A nanobody against the CRISPR-associated protein Cas2

The target is Cas2 from Actinomycetes, a CRISPR-associated endoribonuclease, and the binder is a nanobody of 123 residues. The structures and binding effects described here are plausible, but all are computed and none is measured.

Target sequence: MWAIVMFDLPVQTKEQRREATAYRHLLKDLGFQMVQLSVYARYSVTSATSLRLASTLSAYLPKGGEVRILRVTDRQWSQGFRFCNGDPSDIEQAPAPLLLF

Starting nanobody: QVQLVESGGGLVQAGGSLRLSCAASGSISSIVIMGWYRQAPGKERELVAAIFLSGTTNYADSVKGRFTISRDNAKNTVYLQMNSLKPEDTAVYYCNFRDDKSILDDDPDGDYWGKGTPVTVSS

Modelled complex:
Amino acid sequence: MWAIVMFDLPVQTKEQRREATAYRHLLKDLGFQMVQLSVYARYSVTSATSLRLASTLSAYLPKGGEVRILRVTDRQWSQGFRFCNGDPSDIEQAPAPLLLF
Amino acid sequence: QVQLVESGGGLVQAGGSLRLSCAASGSISSIVIMGWYRQAPGKERELVAAIFLSGTTNYADSVKGRFTISRDNAKNTVYLQMNSLKPEDTAVYYCNFRDDKSILDDDPDGDYWGKGTPVTVSS
């Protein structure tokens, strides 16, 4: 099971940038890895829903920020596509087959 | 069996300072979040400050610029330096430690609370 955290945080002021950095550090401390800018993912062998993860990420969300937490199965994750510069042959984990993107 | 022991509370005059500390007794796993909460009579418990494993901090607006949280990971200890104290800071202060399992797996065994230390700020 993969947990995916996506956020949009204000970064106009020094204080806002400090708070956004702190939020990213919290995710890393919880074992999340950045997969794209403002998109973090963590694998877990358990399928259990974590209400405490949700409440924790809500509690430390910077003012004016937004966060979404999704969970996907191993199959849904592995069936995903990744492209870099529009050329899937340049990415080390390009899906086979390359059909539509 | 893990117990959190707070110290450093007491009676202080407005404008004064106190330093709270909280240490874990026993063996605990890696603590992701260490924090201080307070509860005044007739009010709900509120977050005062938190410090993450990375060393970054989060403060309630009412204490920013006056309070400083810090942690010593080797000793499993959290500190709260409270400066420019106001009568409104009067409360029972509780420390809280959370490991990754309590947050990620909803495991209450990794969510530790102290018994609280009273702080009274006289005018």

The site is mostly helical. One stretch of the target presents Ala22, His25, Leu26, Asp29 and Leu30, and another presents Arg52, Leu53, Thr56 and Tyr60, with Arg42 on a strand and Ser50 in a loop nearby. Residues are numbered sequentially along each chain, without an antibody numbering scheme. Every substitution is in the binder, and each variant is compared with its parent, the best design so far.

The first variant has valine in place of Phe52 in CDR2 and glutamine in place of Asp111 in CDR3. The phenylalanine rests on the target's Ala22, Leu26 and Tyr60, while the aspartate forms a salt bridge with its Arg52. The predicted interaction suffers badly. No reliable pose emerges, and the lost ring cannot be separated from the lost charge.

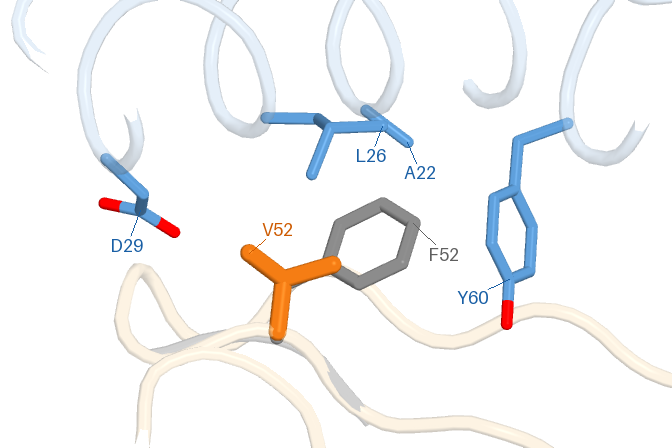
Valine (orange) in place of Phe52 (gray), overlaid on the parent's pose by target Ala22, Leu26, Asp29 and Tyr60 (blue). The close-ups each come from a single predicted structure, whose polar contacts are dashed; some don't hold up in repeat predictions, and the text doesn't count them.

A CDR3 variant has phenylalanine in place of both Arg98 and Leu104, histidine in place of Ser102 and asparagine in place of Asp106. In the parent, Arg98 lies near the like-charged target Arg52, to which Ser102 makes a backbone hydrogen bond. Leu104 lies against target Leu30, Arg42 and Leu53, and Asp106 hydrogen-bonds to target residues 50 to 52. There is reason to expect much weaker binding. The model cannot place this variant with confidence, so no single cause can be assigned.

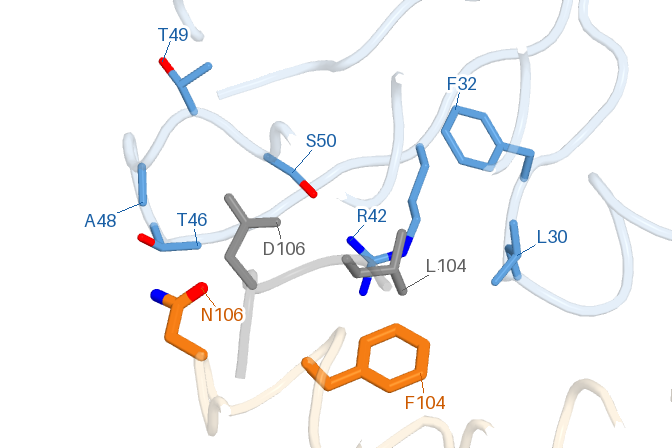
Phenylalanine in place of Leu104 and asparagine in place of Asp106, overlaid on the parent's pose by target Leu30, Arg42 and Ser50.

Tyrosine in place of Ser102 alters a residue whose only contact is that backbone bond to target Arg52. The computed change in binding is an increase, and the variant becomes the parent. The bond persists and the ring now lies against the arginine, a common pairing of aromatic and cationic groups that probably explains the gain.

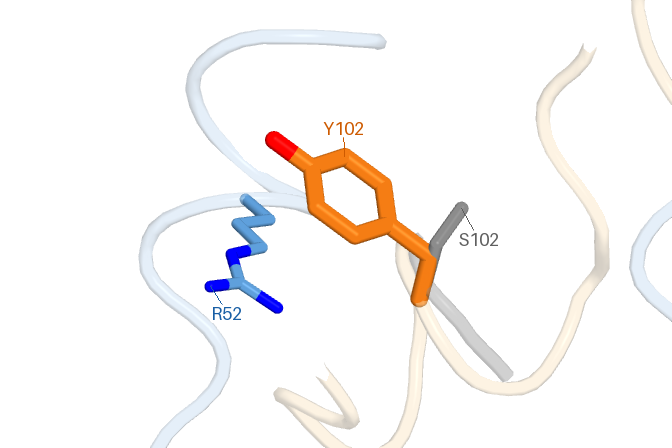
Tyrosine in place of Ser102, beside target Arg52.

Asparagine in place of Phe52 changes a residue that now touches target Leu26 and Tyr60. This variant is predicted to bind more weakly than the parent. Asparagine keeps only the Tyr60 contact, and the binder's Val32, Ile33 and Leu47 each lose one. A small polar group seems a poor cover for this hydrophobic patch.

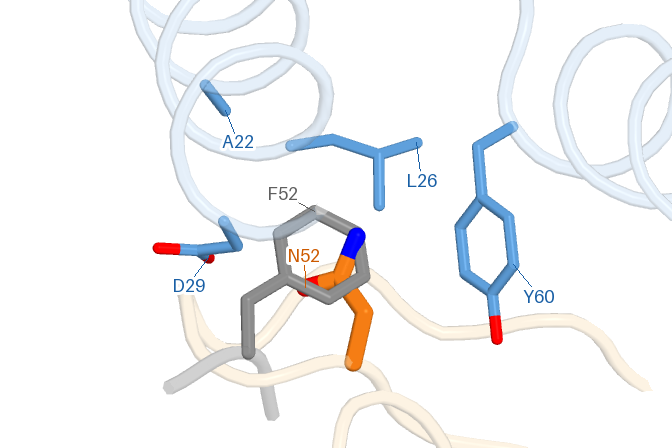
Asparagine in place of Phe52, near target Leu26 and Tyr60.

Another variant has tyrosine in place of Ile31, aspartate in place of Asn58, glycine in place of Tyr102 and valine in place of Ile103. Ile31 has no steady contact, Asn58 touches target Tyr60, Tyr102 covers target Arg52, and Ile103 sits among target Leu30, Leu53 and Thr56. The predicted outcome is a large loss of binding, with no dependable pose. Thinner CDR3 packing is one possible cause among several.

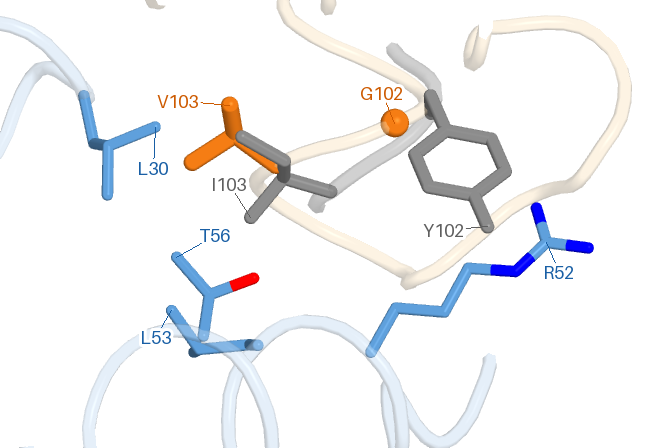
Valine in place of Ile103 and glycine in place of Tyr102, overlaid on the parent's pose by target Leu30, Arg52, Leu53 and Thr56.

Consider valine in place of Ile33, a CDR1 residue lying against target Leu26 and Tyr60. It is expected to hurt binding severely, and the complex no longer settles into a clear arrangement. Only one carbon is removed, which suggests that the full reach of isoleucine matters.

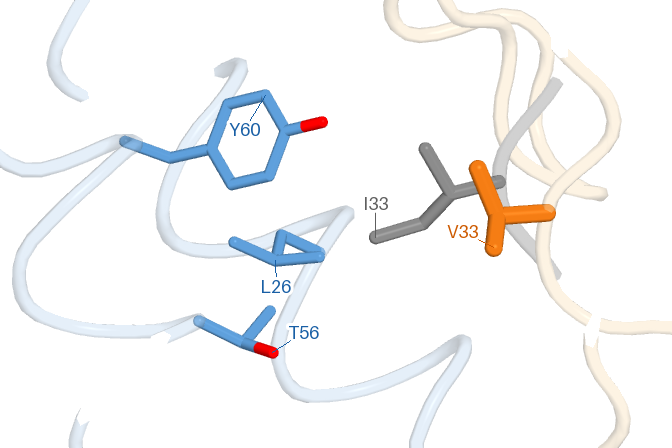
Valine in place of Ile33, near target Leu26, Thr56 and Tyr60.

Asparagine in place of Thr56 comes together with threonine in place of Asp105. The binder's Thr56 touches target Ala22 and hydrogen-bonds to His25, whereas Asp105 only grazes target Ser44 and Thr46. The modelled interaction benefits, and both substitutions are carried forward. Asn56 keeps those contacts and adds packing on target His25, while Thr105 gains a backbone hydrogen bond to target Arg52. Either could be responsible.

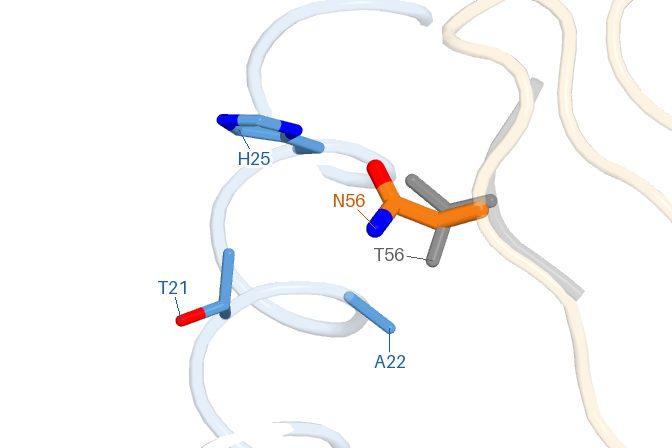
Asparagine in place of Thr56, near target Thr21, Ala22 and His25.

The next variant has threonine in place of Phe52, which again touches target Ala22, Leu26 and Tyr60, and aspartate in place of Thr105, which bonds to target Arg52. Binding is expected to be far weaker. Asp105 trades that bond for a salt bridge with target Arg42 and a hydrogen bond to Ser44. Thr52 still reaches target Leu26 and Tyr60, but the binder's Ile33, Leu47 and Ala50 lose packing there. The new polar contacts apparently do not make up the losses.

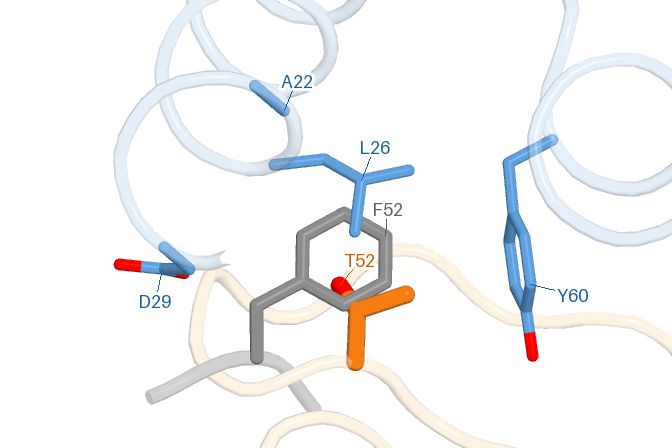
Threonine in place of Phe52, near target Ala22, Leu26 and Tyr60.

Glycine in place of Ser54 removes a CDR2 side chain that touches target His25 and hydrogen-bonds to Asp29. The computed effect is a decrease in binding. Only the backbone bond to Asp29 remains, so the hydroxyl seems useful in this parent.

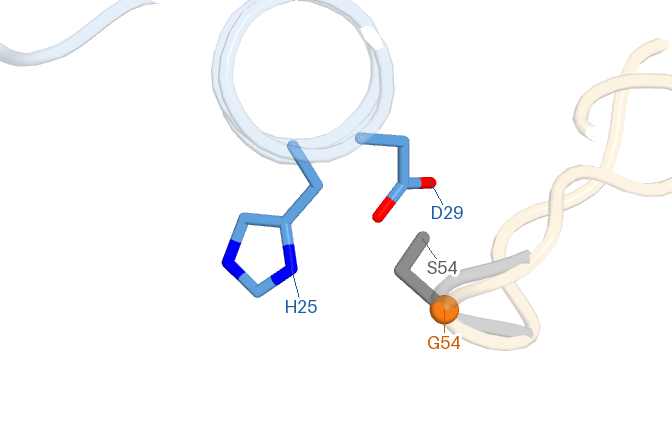
Glycine in place of Ser54, beside target His25 and Asp29.

Glycine in place of Asn56 removes a side chain that rests on target Ala22 and His25 and hydrogen-bonds to the latter. This variant is predicted to bind more strongly than the parent and succeeds it. Gly56 merely brushes target Ala22, and a distant salt bridge returns between binder Asp61 and target Lys63. These contacts do not readily explain the gain, though glycine may ease the CDR2 turn.

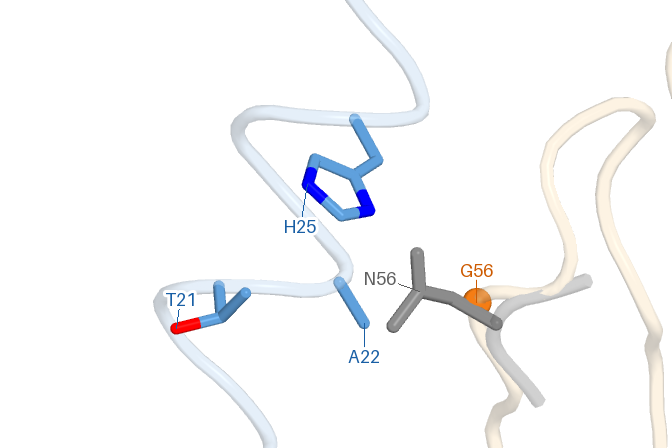
Glycine in place of Asn56, near target Thr21, Ala22 and His25.

Threonine in place of Phe52 now appears alone, at the contact with target Ala22, Leu26 and Tyr60. The modelled outcome is a loss of binding. Threonine retains the latter two partners, but binder Ile33, Leu47 and Ala50 again lose packing, so the ring may help seat its neighbors. The loss is smaller than when Asp105 accompanied it, hinting that the aspartate had its own cost.

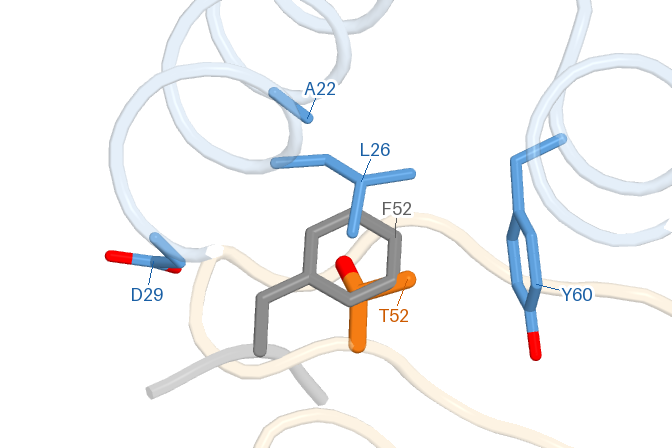
Threonine in place of Phe52, with target Ala22, Leu26, Asp29 and Tyr60.

Now take threonine in place of Phe52 and glycine in place of Ser54, with alanine in place of both Asp100 and Lys101. The first two residues hold the target's Leu26–Tyr60 patch and Asp29 respectively, and the CDR3 pair has no steady contact. The combination is predicted to leave binding about unchanged, and the parent stays. The same neighboring packing is lost, as are the bonds from position 54, but Ala100 gains a contact with target Leu30. That hydrophobic contact may offset two substitutions that are each unfavorable alone.

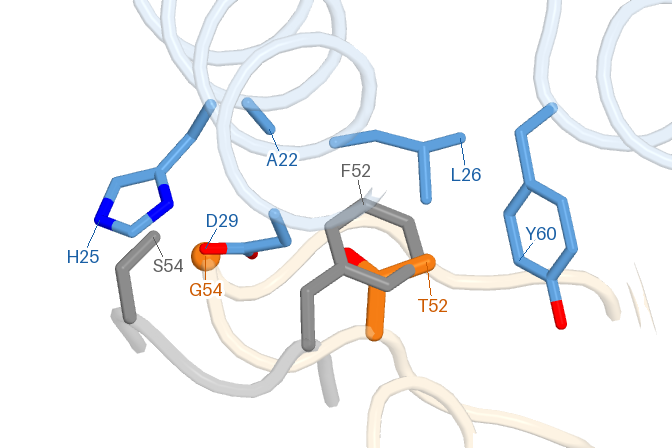
Threonine in place of Phe52 and glycine in place of Ser54, near target His25, Leu26, Asp29 and Tyr60.

A related variant has threonine in place of Phe52, glycine in place of Ser54, alanine in place of Asp100 and arginine in place of Leu53. That leucine touches target Asp29 and makes a backbone hydrogen bond to it. The predicted interaction benefits, and all four substitutions enter the parent. Ala100 again meets target Leu30, and Arg53 lies against Asp29 without the backbone bond. Arg53 and the retained Lys101 are all that distinguish this variant from the preceding one. Positive charge near the aspartate may help, although no salt bridge is seen.

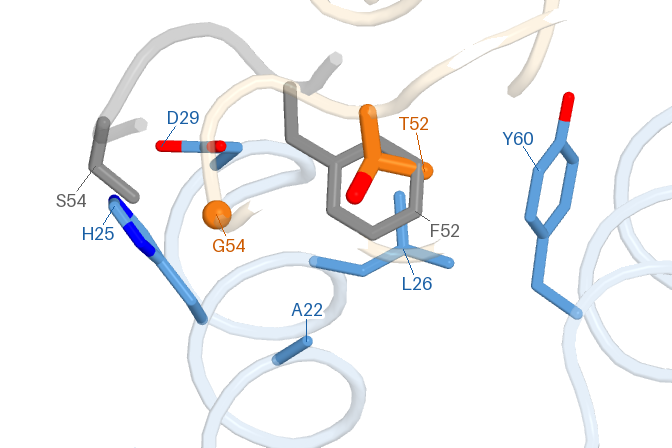
Threonine in place of Phe52 and glycine in place of Ser54, with target Ala22, His25, Leu26, Asp29 and Tyr60.

The following variant has threonine in place of Asn58, glycine in place of Tyr102, phenylalanine in place of Leu104 and valine in place of Thr105. Asn58 touches target Tyr60, Tyr102 and Thr105 engage target Arg52, and Leu104 contacts target Leu30, Arg42, Ser50 and Leu53. There is reason to expect far weaker binding. Thr58 keeps its contact, but Gly102 no longer covers the arginine, Phe104 loses target Leu30 and Ser50, and Val105 has no steady partner. The CDR3 grip probably loosens at several points.

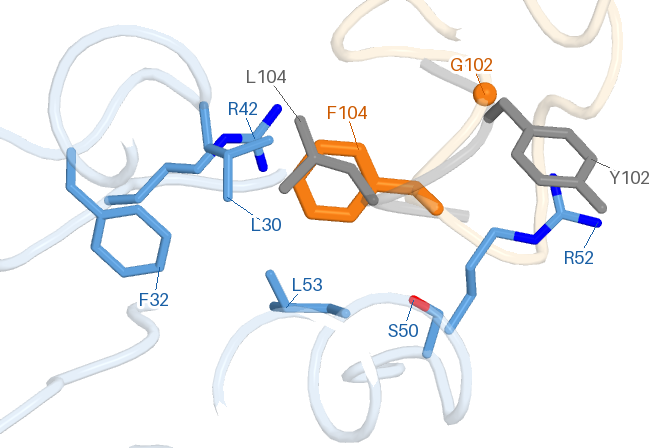
Phenylalanine in place of Leu104 and glycine in place of Tyr102, near target Leu30, Arg42, Ser50, Arg52 and Leu53.

Asparagine in place of Ile33 alters a residue that now rests on target Tyr60 alone. The computed change is a large decrease in binding, and no trustworthy pose results. As with valine, the likely reason is inadequate hydrophobic filling.

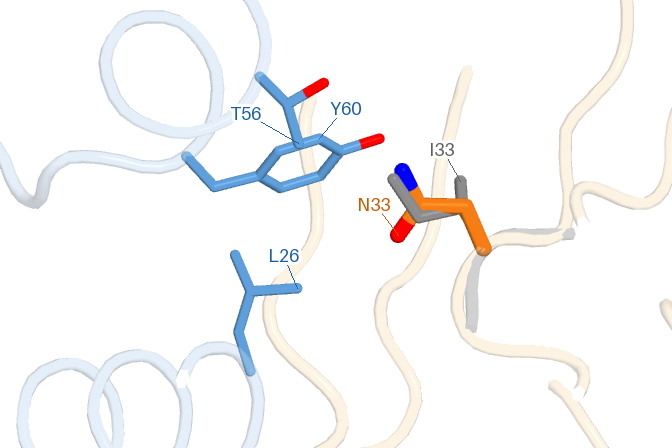
Asparagine in place of Ile33, overlaid on the parent's pose by target Leu26, Thr56 and Tyr60.

Serine in place of Asp106 changes a residue whose backbone hydrogen-bonds to target Arg52. The variant is predicted to bind about as strongly as the parent, which is retained. Serine makes the same bond, so the negative charge appears dispensable at this stage.

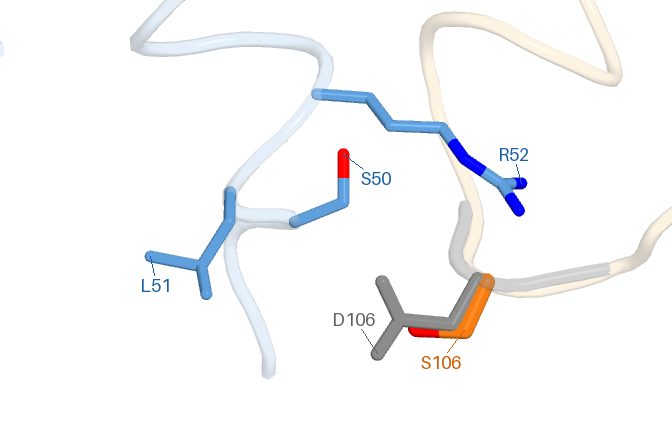
Serine in place of Asp106, beside target Ser50, Leu51 and Arg52.

Histidine in place of Arg53 is paired with isoleucine in place of Gly54. The arginine lies against target Asp29, and the glycine skims target Ala22, His25 and Asp29. The expected outcome is a large loss of binding, with no convincing pose. Reduced charge or crowding against the helix could each be the cause.

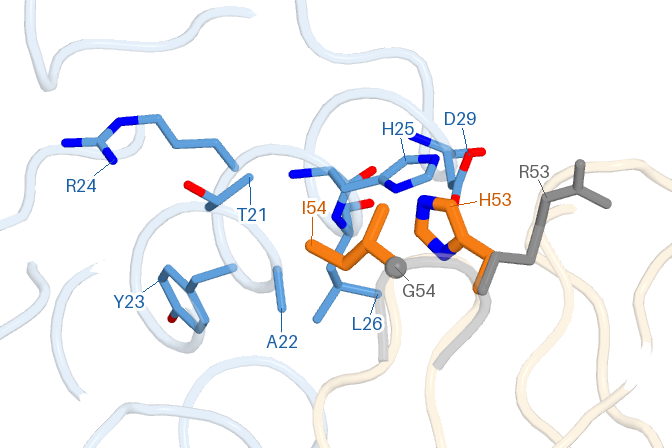
Isoleucine in place of Gly54 and histidine in place of Arg53, overlaid on the parent's pose by target Ala22, His25 and Asp29.

The best design is therefore the variant that introduced Arg53. It differs from the start by Thr52, Arg53, Gly54, Gly56, Ala100, Tyr102 and Thr105, and is predicted to bind far more strongly, through a confidently modelled interface.

Final nanobody: QVQLVESGGGLVQAGGSLRLSCAASGSISSIVIMGWYRQAPGKERELVAAITRGGGTNYADSVKGRFTISRDNAKNTVYLQMNSLKPEDTAVYYCNFRDAKYILTDDPDGDYWGKGTPVTVSS

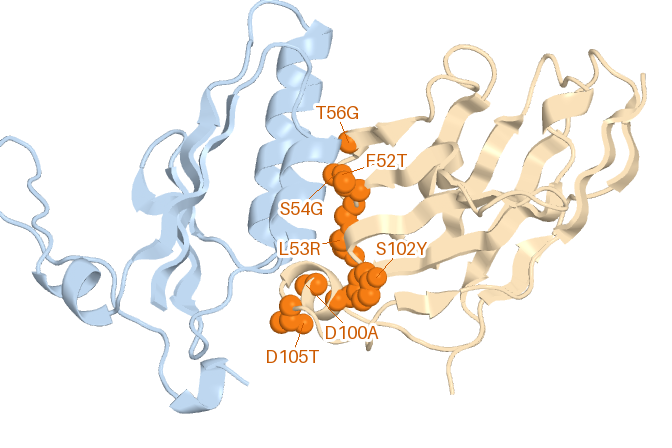
The final complex, with the target pale blue, the binder pale orange and the side chains that differ from the start as orange spheres.

The predictions favor a binder that covers the target's hydrophobic helix faces and surrounds its Arg52. Binder Ile33 should remain against target Tyr60, since both valine and asparagine fare badly. Ile103 and Leu104 carry the packing around target Leu30 and Leu53, joined on Leu30 by Val32 and Ala100, though none is tested alone. Target Arg52 suits a tyrosine ring at binder position 102 and backbone hydrogen bonds from that residue and positions 105 to 107, with no need for an acid at 106.

In CDR2, the predictions favor glycine at 56 and, as a set accompanied by Ala100, threonine at 52, arginine at 53 and glycine at 54. They disfavor shrinking Phe52 or Ser54 in isolation and, less certainly, bulk at 54, phenylalanine at 104 and aspartate at 105.